Substitutions in an antibody Fv designed against a bacterial DUF1653 protein

A lysine on a loop of the target, a bacterial DUF1653 domain-containing protein, was the most distinctive residue of the site. The starting antibody Fv surrounded it with acidic and hydrophobic side chains. Binding was never measured, and every structure and effect described here was computed by structure prediction.

Target sequence: MKLPEPLPGRYRHYKGGEYEVVGVARHSESDEQLVVYRCLYDNNSLWVRPLAMFLETVPVDGRELPRFERIRAELPG

Starting design: VH: QVQLVQSGAEVKKPGASVKVSCKGSGYTLEKYMTHWVRQAPGQRLEWIGEILAERDFIKYNQKFKGRVTLTVDISASTAYMELSSLRSEDTAVYYCARNYGRPDLDILAIWGQGTLVTVSS VL: DVVMTQSPLSLPVTPGEPASISCRSSQSYLDGVGFSSLNWYLQKPGQSPQLLIYGISNRFSGVPDRFSGSGSGTDFTLKISRVEAEDVGVYYCMQSVYGLITFGQGTKVEIK

A model of the two together, with the target as the first chain:
């Protein structure tokens, strides 16, 4: 079954960092799907992560948390 | 220039608690993940947990949940690990370590010198 | 939990010769682009661990280019192209991709 692609937009990592998902790319040699996302708490660096891994849940204190949770962008303060 | 300096060796009796300090210098401690790792004599490294004070994030290795508490005193640039209900099996060198790059990548690049905690009757 | 298994556990070497250390995870970590939380550390005698390799193959700052890492899936390798006397110590692999950090047993490298 094809994994769902995350919508573009703002996400929070379960450790509290915020990111902006740009889209999903395919690795040219392996055909692996990679989520492209931008770190919002440094110099706006771009990162990739395998789609399955981006969509995973992570156990924290006996609960399953999404690795990345879609959120609404905060207004500039 | 970035350094982690830990408190000195401790000798404790079974059932006691120990609080190990880890003072960071050359960086803003609360903006980085501080990890705690221990090593019993002749054993592998064992991860205890991590804390990112600026984001109120703490995660413990389930093995230690209920006995370990991680805290940060931001004004003192110092992280603490407290382990309660000590047993002889807790005899180990306890290390703090700071992440490199993004905190969510778990790259432990800067390590304290270690604190030997000996639990004996 | 993911179990990290290293081999060999003891590796006597002659200075100037290559060395190779294997690390195997009990669960497959999917890493199609070389992204992985698989790291390598060296603990020299009497010292704290020091980071050598992060993300399977990236040398940390100041690490000599005789150290290289490779691997994918469940099987990872640290290579030292020419062992020097200062390279003695215990080498650990480490992973964190599943939200928990686990280390291998260590491989003790020593001069024979």
């Amino acid at each position: 079954m094809k994994l769902p692609e995350p919508l573009p937009g703002r996400y929070r990592h379960y450790k509290g960092g915020e990111y902006e998902v740009v889209g999903v790319a395919r690795h040219s040699e392996s055909d692996e799907q990679l989520v492209v996302y931008r770190c919002l708490y440094d110099n706006n660096s771009l990162w990739v992560r395998p789609l399955a891994m981006f969509l995973e849940t992570v156990p924290v204190d006996g609960r399953e948390l999404p690795r990345f949770e879609r959120i609404r962008a905060e207004l500039p303060g | 220039q970035v350094q982690l300096v830990q408190s000195g060796a401790e000798v404790k009796k079974p059932g006691a608690s120990v609080k190990v300090s880890c003072k960071g210098s050359g960086y803003t401690l609360e903006k980085y993940m501080t990890h705690w790792v221990r090593q019993a004599p002749g054993q592998r490294l064992e991860w205890i947990g991590e804390i990112l004070a600026e984001r109120d994030f703490i995660k413990y290795n389930q093995k230690f949940k209920g006995r370990v508490t991680l805290t940060v005193d931001i004004s003192a640039s110092t992280a603490y690990m407290e382990l309660s209900s000590l047993r002889s099996e807790d005899t180990a060198v306890y290390y703090c370590a700071r992440n490199y790059g993004r905190p969510d990548l778990d790259i432990l690049a800067i390590w304290g010198q270690g604190t030997l905690v000996t639990v004996s009757s | 939990d993911v179990v990290m298994t290293q081999s060999p556990l003891s590796l006597p070497v002659t200075p100037g010769e290559p060395a190779s250390i294997s690390c195997r995870s009990s669960q497959s970590y999917l890493d199609g682009v070389g992204f992985s939380s698989l790291n390598w550390y060296l603990q020299k005698p009497g010292q704290s661990p020091q980071l050598l390799i992060y993300g399977i193959s990236n040398r940390f700052s100041g690490v000599p280019d005789r150290f290289s890492g490779s691997g994918s899936g469940t099987d990872f390798t640290l290579k030292i192209s020419r062992v020097e006397a200062e390279d003695v110590g215990v080498y650990y692999c480490m992973q964190s991709v599943y939200g928990l950090i686990t280390f291998g047993q260590g491989t003790k490298v020593e001069i024979k």

Numbering is sequential along each chain and follows no antibody scheme. Binder residues are marked VH or VL, and unmarked residues belong to the target.

The lysine, K15, formed salt bridges with VH E50 and VH D106 and lay against VH M33 and VH F57. CDR-H3 covered a largely aromatic patch of H13, Y19, Y41 and W47, while CDR-L1 reached H27, L34, W47, V48 and M53. Each variant carried one substitution and was compared with the best design so far, initially the starting design.

The first variant was VH R102D, in CDR-H3, where the arginine rested on Y19 and W47, close to the like charge of R49. It was a poorer predicted binder. The aspartate formed a salt bridge with R49, but the binder shifted and lost contacts with W47, M53 and P59. The new charge pair apparently did not repay the loss of the long side chain's packing.

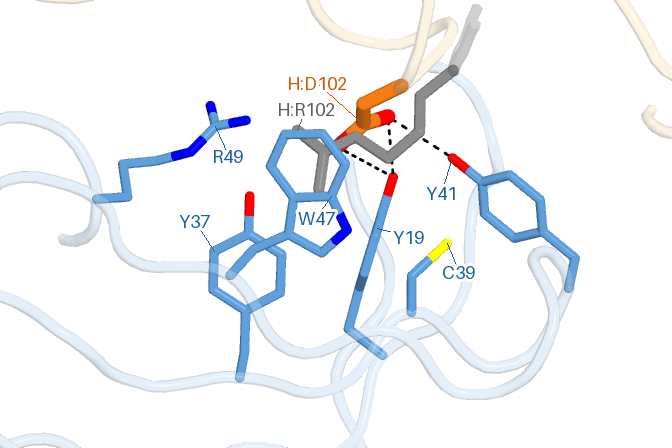
VH R102D, with the old side chain in gray, the new one in orange and target residues, including Y19, W47 and R49, in blue. These views use one predicted model apiece and draw its polar contacts as dashes; the text goes by what most predictions agree on, which may be fewer bonds.

VH D104Q replaced a CDR-H3 aspartate that touched H13 and hydrogen-bonded to Y19. The substitution was predicted to weaken binding greatly. The Fv could no longer be placed reliably, so no new contacts could be assigned. Glutamine is longer and uncharged, and either difference may have mattered.

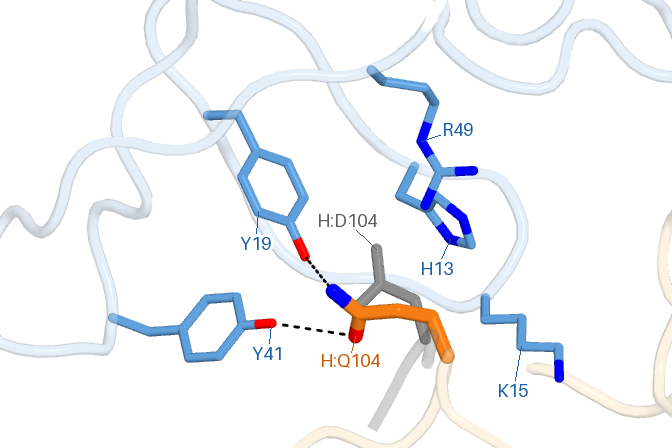
VH D104Q among target residues H13, K15, Y19, Y41 and R49.

In CDR-H2, VH F57W enlarged a ring that lay against Y14 and K15. This was computed to be strongly unfavorable, and no dependable arrangement of the complex emerged. The space beside the lysine loop may have been too tight for an indole.

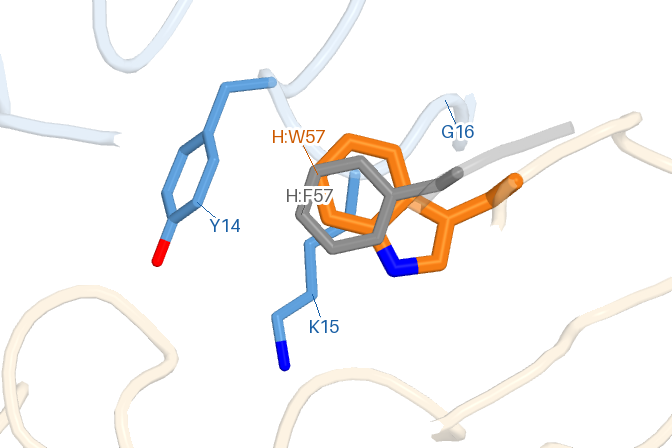
VH F57W beside target residues Y14, K15 and G16.

VL G99A added a methyl group to a CDR-L3 glycine that only grazed Y14 and V58. The variant was a poorer predicted binder. The alanine settled against Y14, but VH K59 lost its hydrogen bond to the P59 backbone, suggesting that even a small addition here disturbed the neighboring fit.

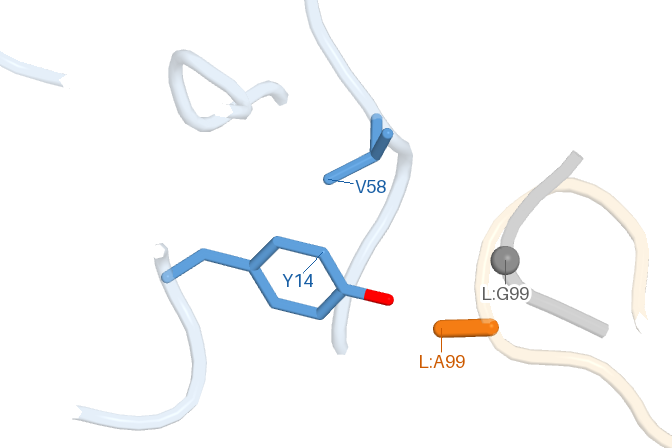
VL G99A with target residues Y14 and V58.

VH K59E reversed the charge of the CDR-H2 lysine that hydrogen-bonded to the P59 backbone. Binding was predicted to weaken sharply, and the position of the Fv became uncertain. Glutamate cannot ordinarily donate a hydrogen bond to a backbone carbonyl, and it may also have been repelled by nearby D61.

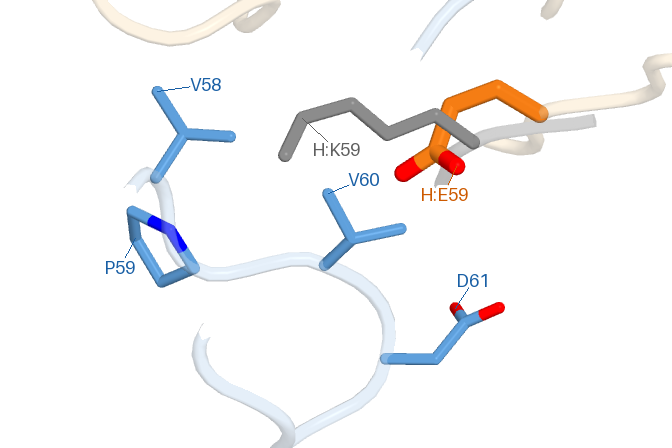
VH K59E alongside the target segment from V58 to D61.

VH F57R put a charged, flexible side chain in place of the ring on Y14 and K15. The result was a much poorer predicted binder, with no trustworthy placement on the target. Losing the phenyl ring and adding a positive charge beside K15 could both have contributed.

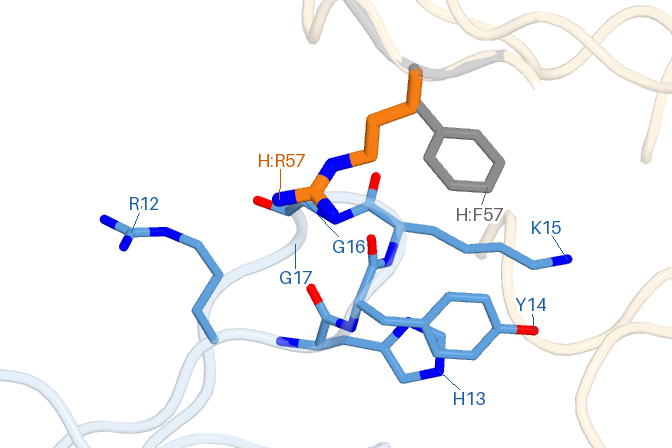
VH F57R laid onto the earlier design's pose, with target residues R12 to G17.

VL D31Y changed a CDR-L1 aspartate that had no consistent contact with the target. It was predicted to strengthen binding, and the variant became the best design so far. The tyrosine lay against P50 and M53 and hydrogen-bonded to E56, so it probably suited a nonpolar patch with an acidic edge. Elsewhere, VH R55 gained a hydrogen bond to the K15 backbone, VH K59 reached V60, and the VH Y60 backbone bonded to D61, while some VH packing on Y19, Y41 and W47 was lost.

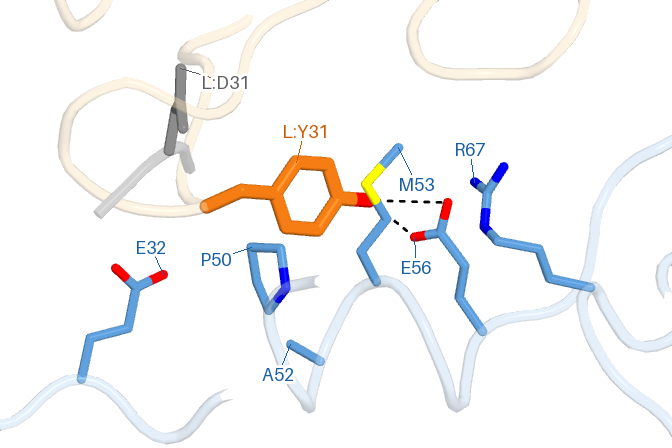
VL D31Y with target residues including P50, M53 and E56.

VL Y31V exchanged that tyrosine, which touched P50, M53 and E56, for a small branched residue. The substitution was computed to be unfavorable, and the tyrosine was kept. Valine merely brushed E32, although VH R102 regained its packing on Y19. Hydrophobicity alone seemed insufficient without the reach and hydroxyl of tyrosine.

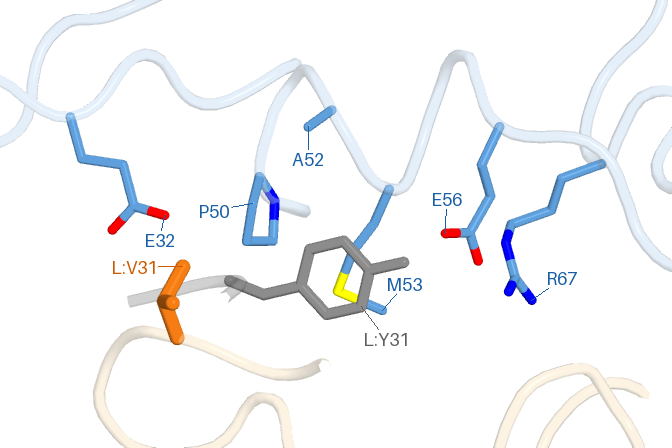
VL Y31V near target residues E32, P50, M53 and E56.

VH F57R was then made in the design carrying VL Y31, where the phenylalanine still rested on Y14 and K15. It was predicted to weaken binding greatly, and the complex again could not be modelled with confidence. The added VL contacts apparently could not compensate for this change.

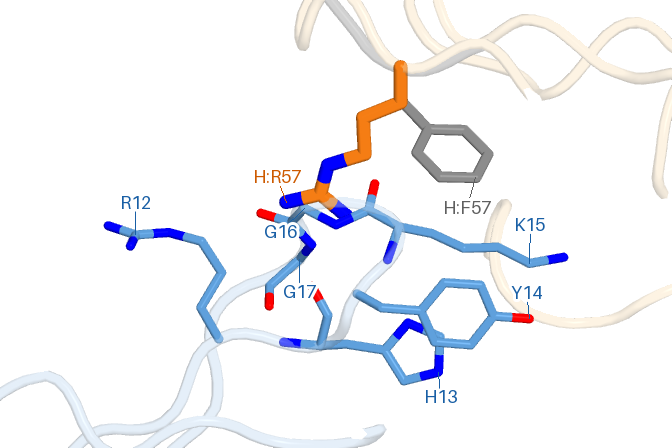
VH F57R superimposed on the pose of the earlier design, near target residues Y14, K15 and G16.

In CDR-L3, VL Y98R replaced a tyrosine that made only glancing contact with E56, V58 and P59. The variant was a better predicted binder and became the best design so far, now carrying both VL Y31 and VL R98. The arginine ran along E56 and P59, hydrogen-bonded to the T57 backbone and formed a salt bridge with E64. Its length and positive charge likely matched this acidic stretch of the target.

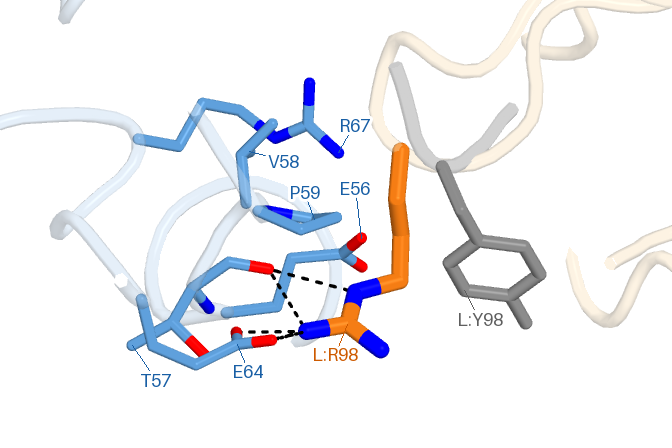
VL Y98R with target residues including E56, T57, P59 and E64.

VH R102D was repeated in this background, where the arginine hydrogen-bonded to Y19 and lay against Y41 and W47, still near R49. It was computed to be strongly unfavorable. Both VH D102 and VH D104 formed salt bridges with R49, and the latter also bonded to H13. However, VH P103 left Y41, VH Q62 left D61, and VH R55 lost its bond to the K15 backbone. Contact with the aromatic patch again seemed to matter more than pairing with R49.

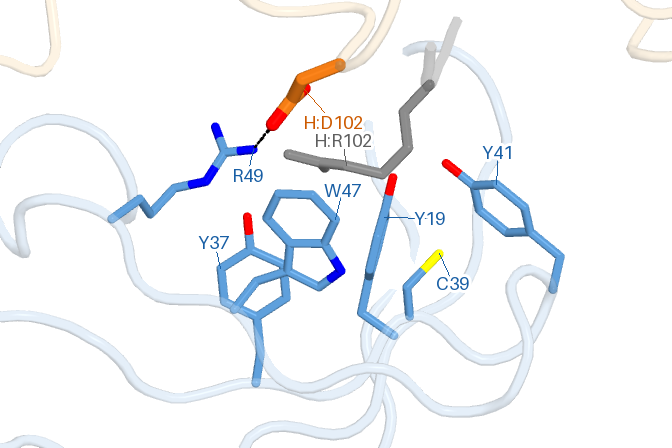
VH R102D among target residues Y19, Y41, W47 and R49.

VL G99R introduced a long, basic side chain at the glycine that lightly touched Y14 and V58. Binding was predicted to weaken. The new arginine lay on P59, while its neighbor VL R98 lost its contacts with T57, P59 and E64. The arginines may have competed for the same surface, and, as with alanine, a side chain here came at the expense of another residue's contacts.

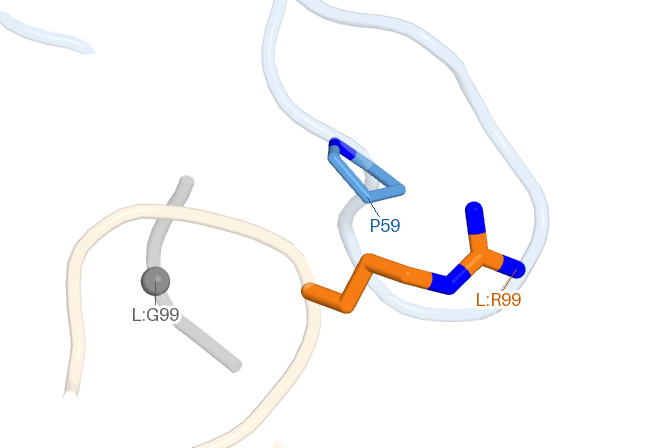
VL G99R beside target residue P59, with the old binder laid onto the new pose.

VL S37K altered a CDR-L1 serine with no persistent target contact. The variant was a poorer predicted binder. The lysine reached M53 but also approached R67. Elsewhere, contacts appeared with G17 and E32, and VH D104 lost its packing on Y19. That loss or repulsion from R67 may have outweighed the gains.

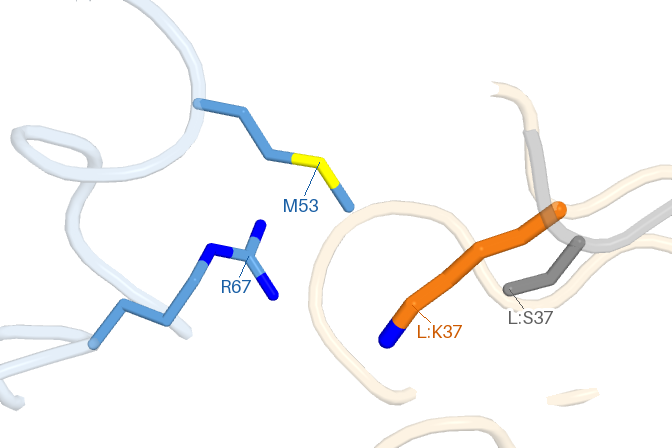
VL S37K with target residues M53 and R67.

VL S36T added a methyl group to the adjacent serine, which also lacked a stable target contact. Predicted binding was essentially unchanged, and the substitution was not carried forward. The threonine did not engage the target either, which probably explained the tolerance, although VL Y31 gained a contact with A52.

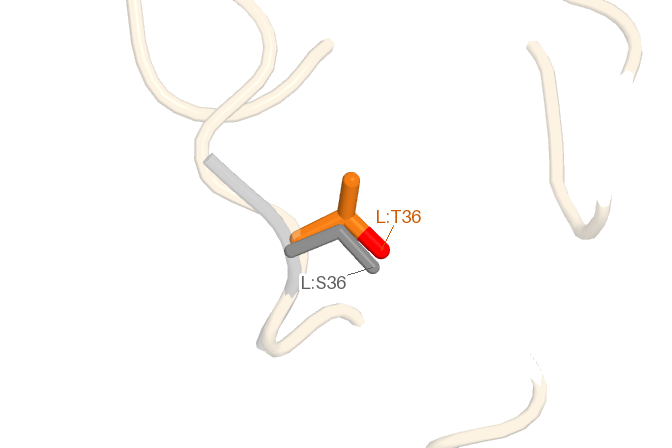
VL S36T, with no target residue near enough to be drawn.

In CDR-H2, VH R55L replaced an arginine that touched G16 and hydrogen-bonded to the K15 backbone. This was computed to be highly unfavorable. Leucine kept the G16 contact, but its side chain could not make the hydrogen bond. CDR-H3 contacts also changed: VH R102 traded Y19 and Y41 for Y37, and VH D104 lost its packing on Y19 and paired with R49. The backbone bond may have helped hold the VH loops in register.

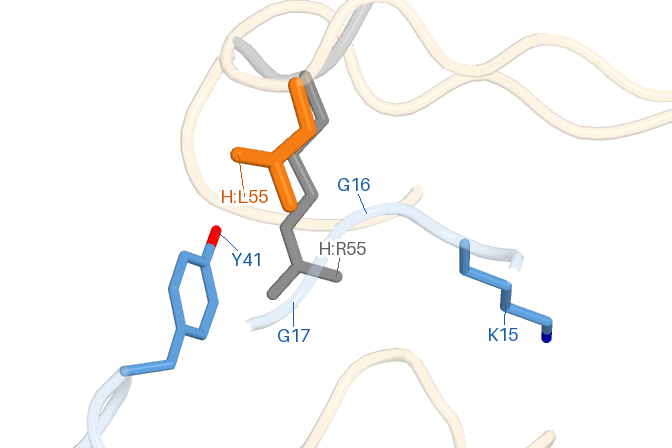
VH R55L near target residues K15, G16, G17 and Y41.

VL R98F placed an aromatic ring where the arginine engaged E56, T57, P59 and E64. It was predicted to weaken binding. Phenylalanine only skimmed P59, and VH K59 lost its bond to that residue's backbone. Together with the original tyrosine, this suggested that the position rewarded polar reach and charge over aromatic bulk.

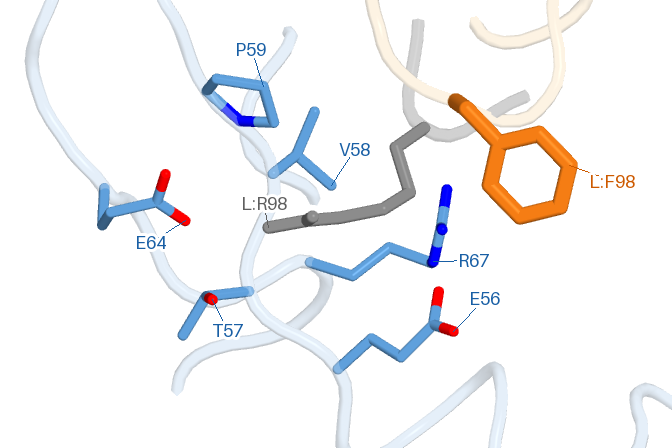
VL R98F alongside target residues E56, T57, P59 and E64.

VH D104S shortened the CDR-H3 aspartate that lay against H13 and Y19 and hydrogen-bonded to the latter. The variant was a poorer predicted binder. Serine still touched H13 and bonded to K15 through its own backbone, but the Y19 contacts disappeared, as did the packing of VH P103 on Y41. Since glutamine had also been unfavorable, a short carboxylate probably fitted this position best.

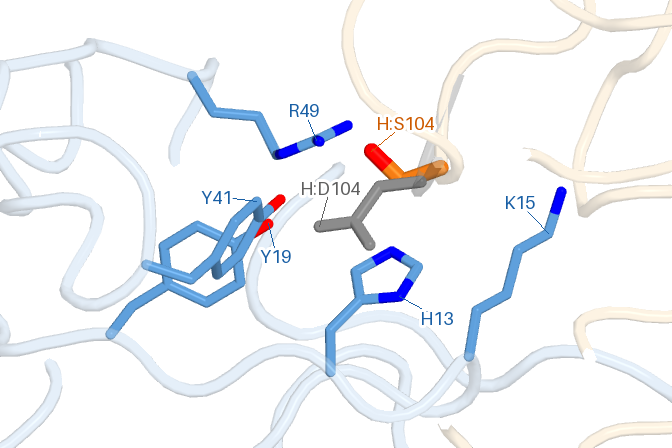
VH D104S with target residues H13, K15, Y19 and Y41.

The best design overall combined VL D31Y and VL Y98R with an unchanged VH. It was a much better predicted binder than the starting design, although its interface was modelled with only moderate confidence.

Final design: VH: QVQLVQSGAEVKKPGASVKVSCKGSGYTLEKYMTHWVRQAPGQRLEWIGEILAERDFIKYNQKFKGRVTLTVDISASTAYMELSSLRSEDTAVYYCARNYGRPDLDILAIWGQGTLVTVSS VL: DVVMTQSPLSLPVTPGEPASISCRSSQSYLYGVGFSSLNWYLQKPGQSPQLLIYGISNRFSGVPDRFSGSGSGTDFTLKISRVEAEDVGVYYCMQSVRGLITFGQGTKVEIK

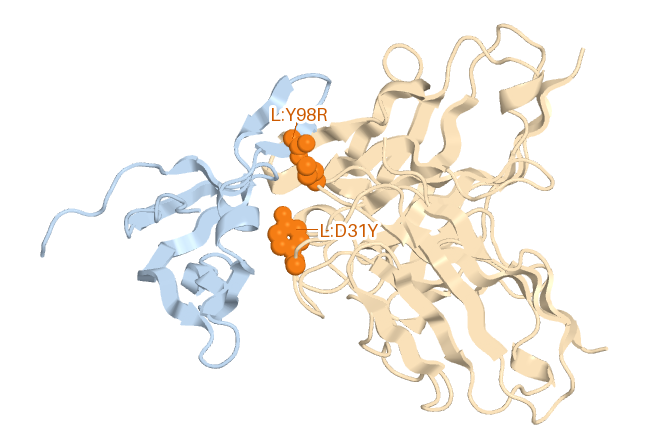
The whole final complex, with the target in pale blue, the binder in pale orange and the side chains that differ from the start as orange spheres.

The predictions favored a binder that enclosed K15 and engaged the surfaces around it. At the lysine, this meant a phenyl ring at VH F57 and a long hydrogen-bond donor at VH R55. The acids VH E50 and VH D106 and the hydrophobic VH M33 also contacted K15, and VL F35 packed against L34 and V48 to P50, but these positions were not varied. The aromatic patch favored arginine at VH 102 and aspartate at VH 104. The stretch from P50 to E64 favored tyrosine at VL 31, combining packing with a hydrogen bond, and long basic side chains at VL R98 and VH K59 that could reach the target backbone.

The predictions argued against tryptophan or arginine at VH 57, an acid at VH 59, and nonpolar replacements for the hydrogen-bonding residues at VH 55, VL 31 and VL 98. They also disfavored adding a side chain at VL G99, placing a lysine near R67 at VL 37, and giving up the packing of VH R102 for a salt bridge with R49.